# Shaping a minibinder for a winged helix DNA-binding protein

The target is a winged helix DNA-binding protein from Solirubrobacter.

Target sequence: MVTQPGLHDNDLVLWTQLLGEVLNAEILERLRAEHPRVRYSHGFLIQQLVEGPRPIGEIAENLGVTSQAVSKAVRELEALGYVERWSDPGDGRVRRVALTDSGRALLEAGRAIRAALNAELAGVLGAERAAAAASTLKAALQARGAMPAVSARRLSPSEL

Starting binder sequence: MTREEAFEEAYRRFERWLEPIGEEEAASALRGLLLAYDAGMDPAEALAALQELYRPMRERALR

Co-folded model of the target and the binder:
Amino acid sequence: MVTQPGLHDNDLVLWTQLLGEVLNAEILERLRAEHPRVRYSHGFLIQQLVEGPRPIGEIAENLGVTSQAVSKAVRELEALGYVERWSDPGDGRVRRVALTDSGRALLEAGRAIRAALNAELAGVLGAERAAAAASTLKAALQARGAMPAVSARRLSPSEL
Amino acid sequence: MTREEAFEEAYRRFERWLEPIGEEEAASALRGLLLAYDAGMDPAEALAALQELYRPMRERALR
């Protein structure tokens, strides 16, 4: 494919963004084999609920999106049976969201697919190169001050 | 043909080529073409590269 070093060979921003798009598409394709109506944006919301119920406002703050965008994704996930919501008994203005059993199954399927993709990448690149690549990407995130957001699952999706 | 016109042609061709793939996966692939264009890649070269990246997914969709 590439026969000569090109103008873009060292364009870390381009290759990181492209790899992200390719991997996201593969995760979604594999996930839809058993969850055919799941959308790309649903994964970010599901991740917010891993440790238990959360208010919609907190989800919106963590993801850096509007409460309207979160509410839309919650309605979609609720219609698919992956989440449930209710008004907080202590404050009726607060609406909380939690995973159903089906939502937890979706979360576990996503985890298994990511593990499989990581194993496939390590198989192609070799374990040492794969680990070095992961270490390099983490270092770049740390240099940009992004590791607290990654650790808190506060990375905002562009399409939510 | 201008670079912008070449991009528009590449985009239409890629969108049609992606038709067997799921809608959101195709949208991700099209964003990849936009990223390559914005980074300064020749549109025809970007199209060819992205077609190779997504070919296995497209082939699975055609089964």

All structures and binding outcomes described here are computed predictions, not measurements.

## The binding face of helices 2 and 3

Round 1 changes M to I at position 57, in the binder's helix 3, and the variant comes out level with the starting design in the prediction. Either side chain rests against the target's A25, E26 and E29. Nearby, binder L53 gains contact with target V22, while binder R60 loses its salt bridge to target E29, so gains and losses may cancel. The starting design remains the running best.

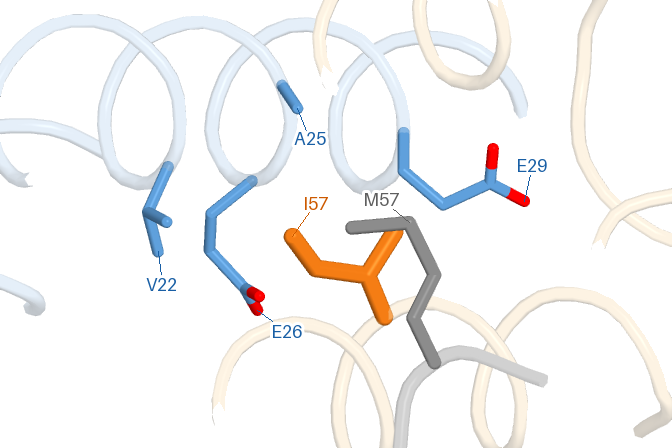
M to I at position 57, with the old side chain in gray, the new one in orange, and target V22, A25, E26 and E29 in blue. These views use one predicted model apiece and draw its polar contacts as dashes; the text counts only contacts that most of the models share.

Round 2 pairs A to G at position 39 with R to D at position 60, and the prediction puts it far behind. Binder A39 had touched target L14, and R60 had paired with target E29, but the variant cannot be placed reliably on the target. Glycine may loosen helix 2, and aspartate may repel the glutamate that arginine attracted. Either could be responsible.

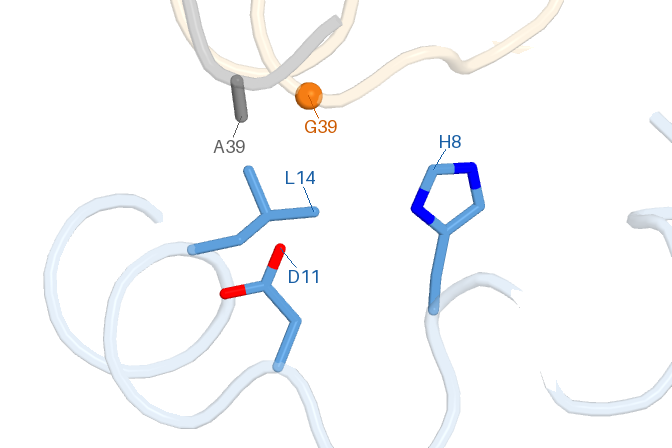
A to G at position 39, with target H8, D11 and L14.

In round 3, Y to W at position 54 comes out ahead in the prediction. Tyrosine at this helix 3 site leaned on target V22, whereas tryptophan spreads across E21, V22 and A25. Valine and alanine offer a low, nonpolar surface, and covering more of it probably explains the gain. W54 joins the running best.

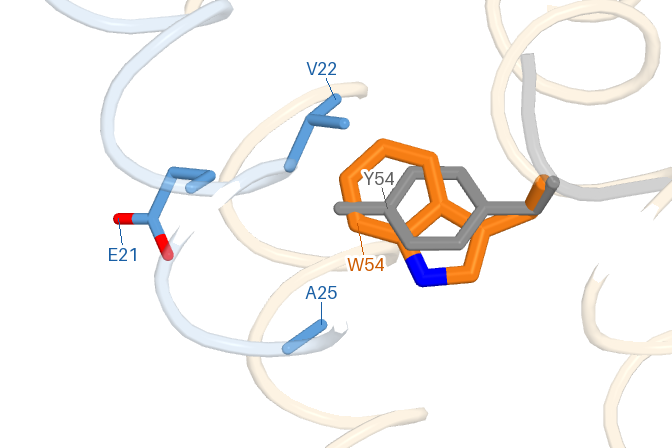
Y to W at position 54, with target E21, V22 and A25.

Round 4 makes two edits in helix 2, G to I at position 32 and L to T at position 35. The pair lands far behind in the prediction. Binder G32 had just grazed target L18, while L35 lay against Q17 and L18. No dependable arrangement emerges for the variant, so the causes are conjecture: isoleucine may crowd a tight spot, and the smaller, more polar threonine may cover the target's leucine poorly.

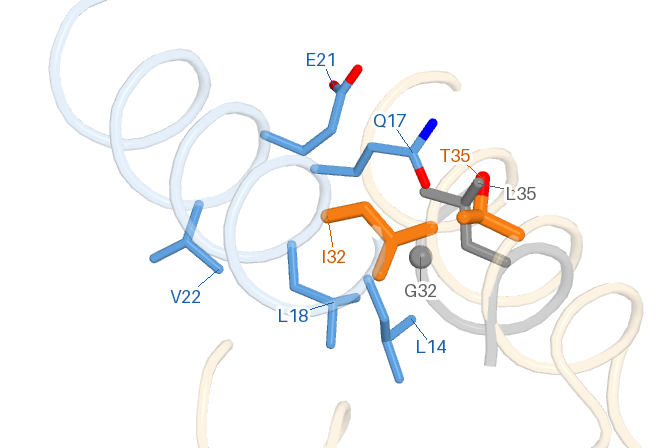
G to I at position 32 and L to T at position 35, with target L14, Q17, L18, E21 and V22.

Round 5 combines A to I at position 36 with R to P at position 60, and comes out far behind in the prediction. In the running best, A36 skims target L14 and R60 forms salt bridges with target E26 and E29. The variant's placement is uncertain. Proline removes the positive charge and tends to break helices, while isoleucine adds bulk, and their effects cannot be separated here.

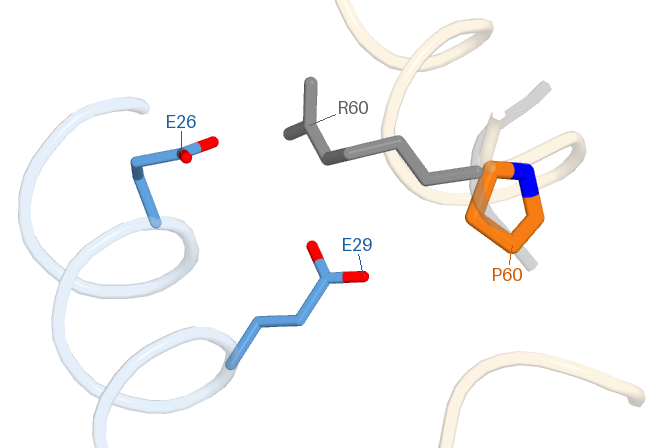
R to P at position 60, with target E26 and E29.

## Around the target's E21

Round 6 brings S to F at position 28 and L to I at position 35, and the prediction places the pair ahead. Binder S28, in helix 2, had hydrogen bonded to target E21. Phenylalanine gives that up to lie across E21, N24, A25 and Y40. Binder I35 keeps leucine's contacts with target Q17 and L18 and adds E21. Burying more surface plausibly outweighs the lost hydrogen bonding, though this round cannot divide the credit. Both edits are carried forward.

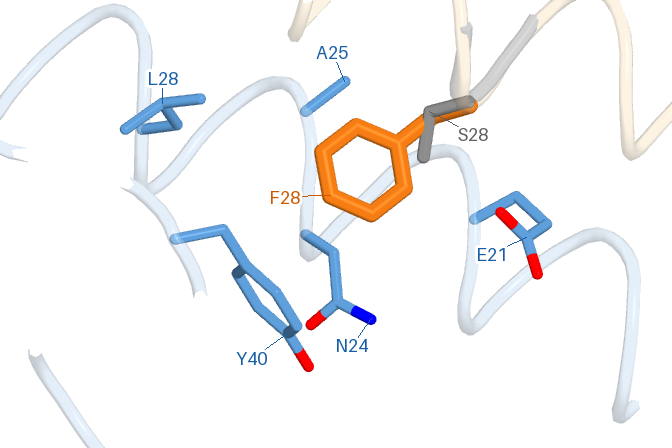
S to F at position 28, with target E21, N24, A25, L28 and Y40.

Round 7 tries F to H at position 28 with W to F at position 54, and finishes about even with the running best in the prediction. Histidine touches the same target residues as the ring it replaces and adds a hydrogen bond to E21. Binder F54 lets go of target E21 but still covers V22 and A25. Both sites seem to accept another flat ring, and the running best keeps F28 and W54.

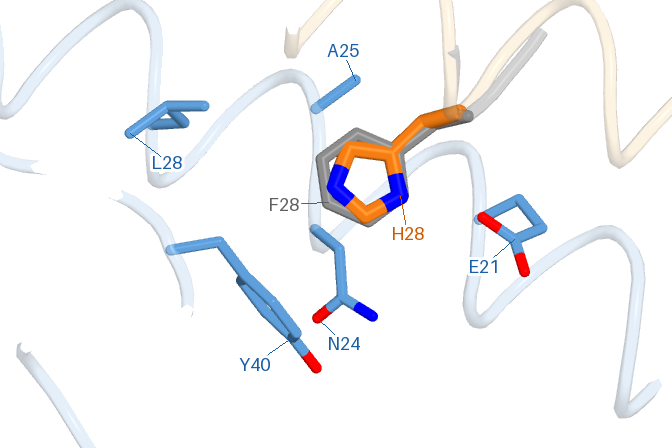
F to H at position 28, with target E21, N24, A25, L28 and Y40.

## Along helix 3 and its surroundings

In round 8, R to A at position 3 and R to Y at position 60 together fall far behind in the prediction. Position 3, in helix 1, has no lasting contact with the target before or after. Binder Y60 still touches target E29, but the salt bridges to E26 and E29 vanish, and binder L53 slips off target V22. Lost charge pairing is the likelier cause, although an indirect effect from helix 1 remains possible.

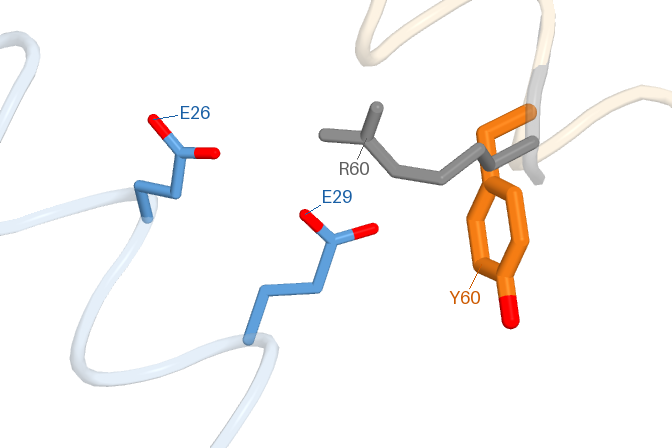
R to Y at position 60, with target E26 and E29.

Round 9 changes A to L at position 49, which comes out ahead in the prediction. Alanine made no consistent contact from this part of helix 3, but leucine reaches target W15. The broad tryptophan ring is a natural partner for a nonpolar side chain, so the edit appears to extend the interface without sacrificing other contacts. L49 becomes part of the running best.

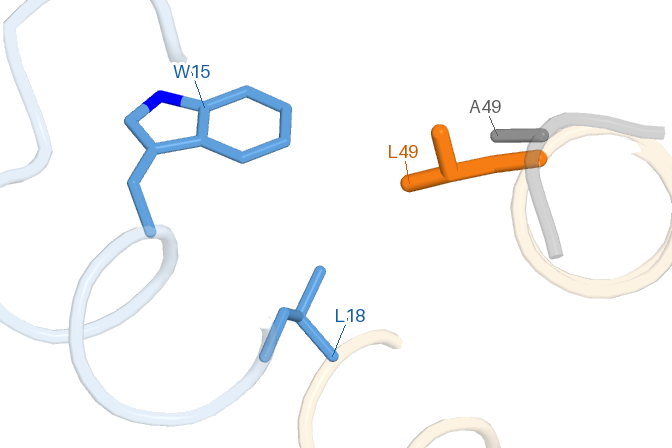
A to L at position 49, with target W15 and L18.

With E to F at position 45, round 10 comes out behind in the prediction. The glutamate, early in helix 3, sat against T3 in the target's N-terminal loop, and phenylalanine finds no regular partner. Leaving a large nonpolar ring exposed may be the cost, but the contacts alone do not settle it.

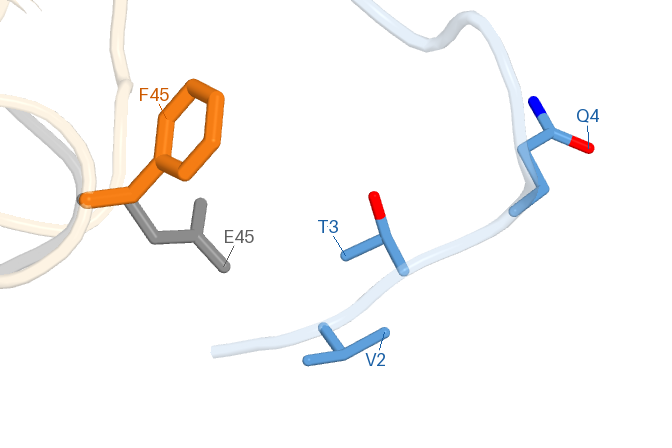
E to F at position 45, with target V2, T3 and Q4.

Round 11 joins I to L at position 35 with E to Q at position 45. The prediction has it level, and neither edit is kept. Leucine meets target Q17, L18 and E21 just as isoleucine does, hinting that position 28 mattered more in round 6. Glutamine loses touch with target T3 at no apparent cost, so losing that contact probably does not explain round 10 by itself.

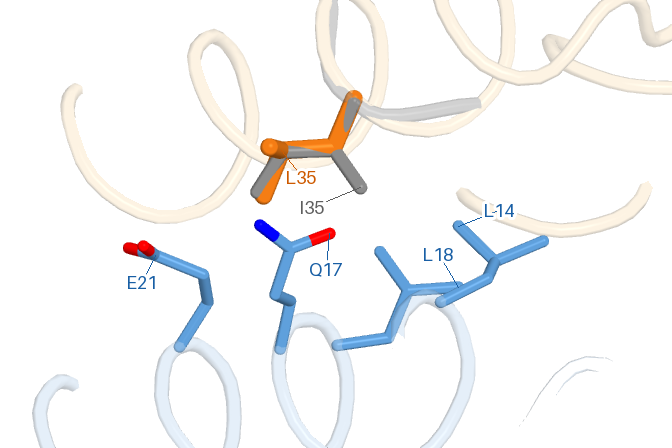
I to L at position 35, with target L14, Q17, L18 and E21.

## The rim and center of the interface

Round 12 switches E to R at position 24 and ends up far behind in the prediction. Near the start of helix 2, glutamate had formed a salt bridge with target R32, hydrogen bonded to the backbone of Y40, and nestled against L28 and Y40. Arginine loses all of this and brings a positive charge close to target R39. This basic patch seems to call for an acid, and a new contact between binder F28 and target L28 does not compensate.

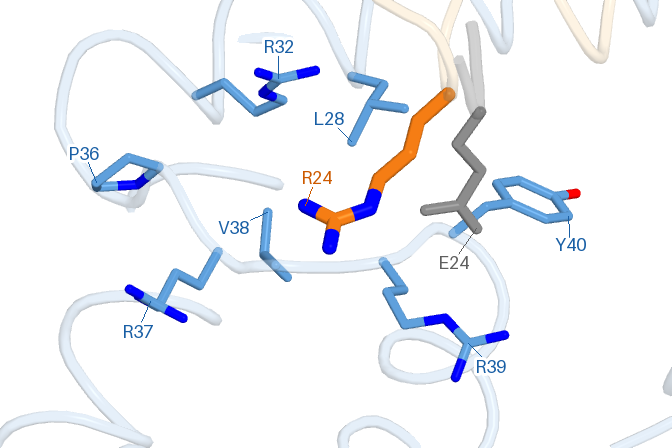
E to R at position 24, with target L28, R32, R39 and Y40.

Round 13 makes the edits A to H at position 39 and M to S at position 41, and the design comes out far behind in the prediction. Histidine retains the contact with target L14 and adds a hydrogen bond to D11. Serine, in the loop after helix 2, loses methionine's hold on target H8. That loss may outweigh the new bond, or histidine may fit awkwardly where alanine sat.

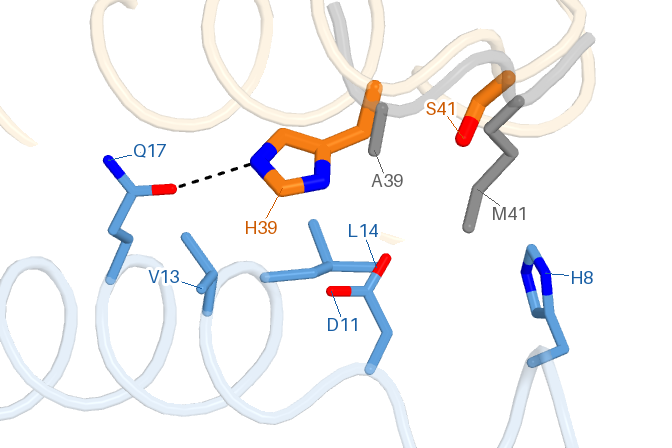
A to H at position 39 and M to S at position 41, with target H8, D11 and L14.

In round 14, W to F at position 54, now on its own, ties with the running best in the prediction. The smaller ring again gives up target E21 while holding V22 and A25. Tryptophan and phenylalanine both reach A25, which the original tyrosine did not, suggesting that this nonpolar contact matters more than touching E21. W54 stays.

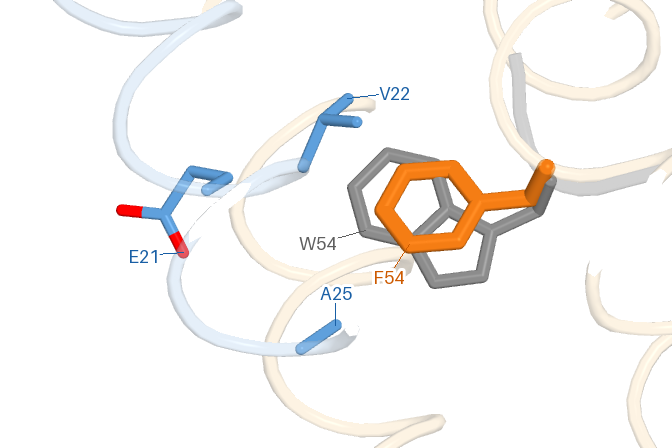
W to F at position 54, with target E21, V22 and A25.

Round 15 changes M to L at position 41, and the prediction puts it neither ahead nor behind. Leucine sits against target H8 as methionine does, so another nonpolar side chain of similar size apparently serves in this loop. The running best retains M41.

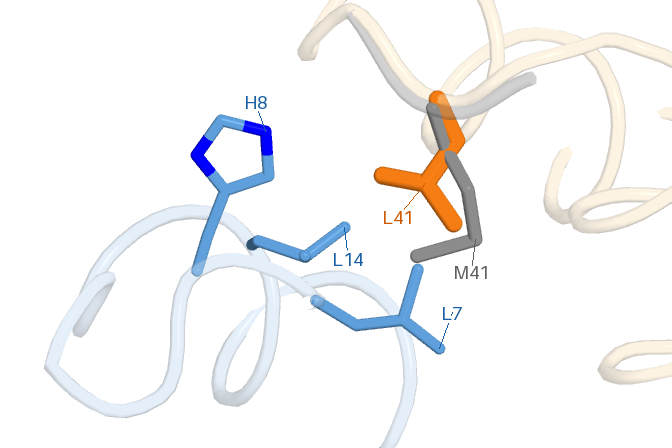
M to L at position 41, with target L7, H8 and L14.

Round 16 couples E to Y at position 45 with R to H at position 60, and trails far behind in the prediction. Tyrosine preserves the contact with target T3. Histidine, shorter than arginine and mostly uncharged, only brushes target E29 and forms no salt bridge with it or E26. Every replacement of binder R60 so far accompanies a large setback, which points to its charge, though each came with a second edit.

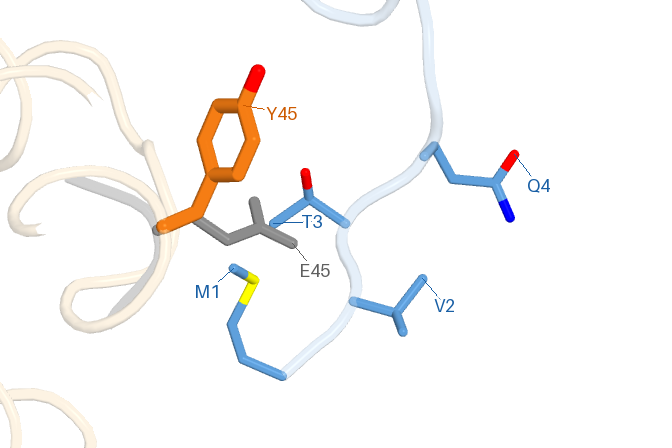
E to Y at position 45, with target M1, V2, T3 and Q4.

## The first turns of helix 2

Round 17 introduces E to H at position 25 and F to L at position 28. The prediction leaves this pair far behind. Binder H25 hydrogen bonds to the target backbone at A25 and E29, but lacks glutamate's salt bridge to R32. Leucine at position 28 keeps target N24, A25 and Y40 while losing E21. The missing charge, the missing ring or both could account for the drop.

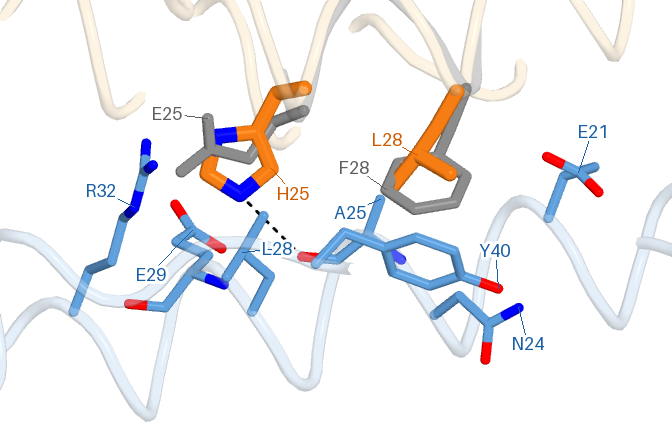
E to H at position 25 and F to L at position 28, with target E21, N24, A25, E29, R32 and Y40.

In round 18, F to V at position 28 comes out far behind in the prediction. Valine touches target E21 and A25 but no longer reaches N24 or Y40. Binder E24 also shifts, leaving target L28 and trading its salt bridge with R32 for one with R39. A short, branched side chain seems unable to span this surface, and its poorer fit in a helix may add to the cost.

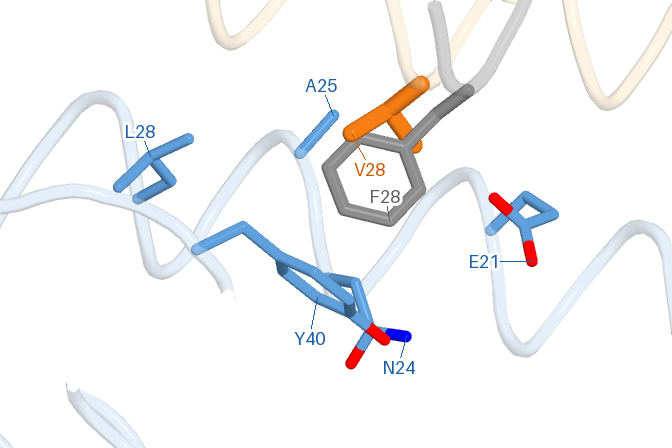
F to V at position 28, with target E21, N24, A25, L28 and Y40.

## The whole interface

The best design overall is the one from round 9, which comes out far ahead of the start in the prediction and has a confidently modelled interface. It carries S to F at position 28, L to I at position 35, A to L at position 49 and Y to W at position 54.

Final binder sequence: MTREEAFEEAYRRFERWLEPIGEEEAAFALRGLLIAYDAGMDPAEALALLQELWRPMRERALR

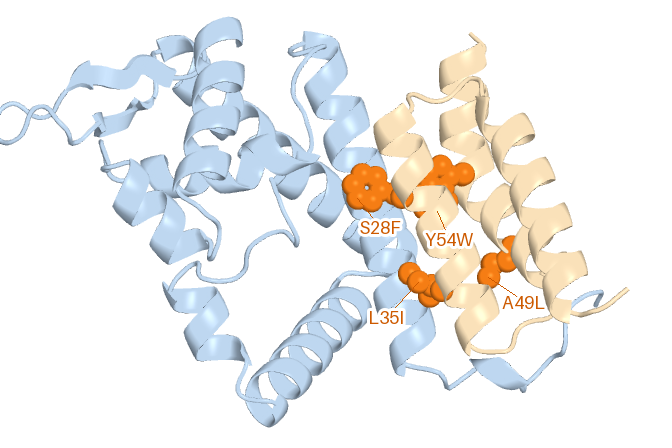
The whole final complex, with the target in pale blue, the binder in pale orange, and side chains that differ from the start as orange spheres.

Against this target, the predictions favor a nonpolar center built from binder helices 2 and 3. That means a ring at position 28 reaching target N24 and Y40, isoleucine or leucine at 35 against target L18, leucine at 49 against target W15, and tryptophan or phenylalanine at 54 over target V22 and A25. Methionine or leucine at 41 covers target H8. At the rim they favor complementary charges: glutamate at 24, and probably at 25, facing target R32, and most likely arginine at 60 facing target E26 and E29.

The clearest things to avoid, according to the predictions, are arginine at binder position 24, valine at 28 and phenylalanine at 45. Paired edits give less direct grounds for keeping the small G32, A36 and A39 as they are, and for keeping short polar side chains out of positions 35 and 41.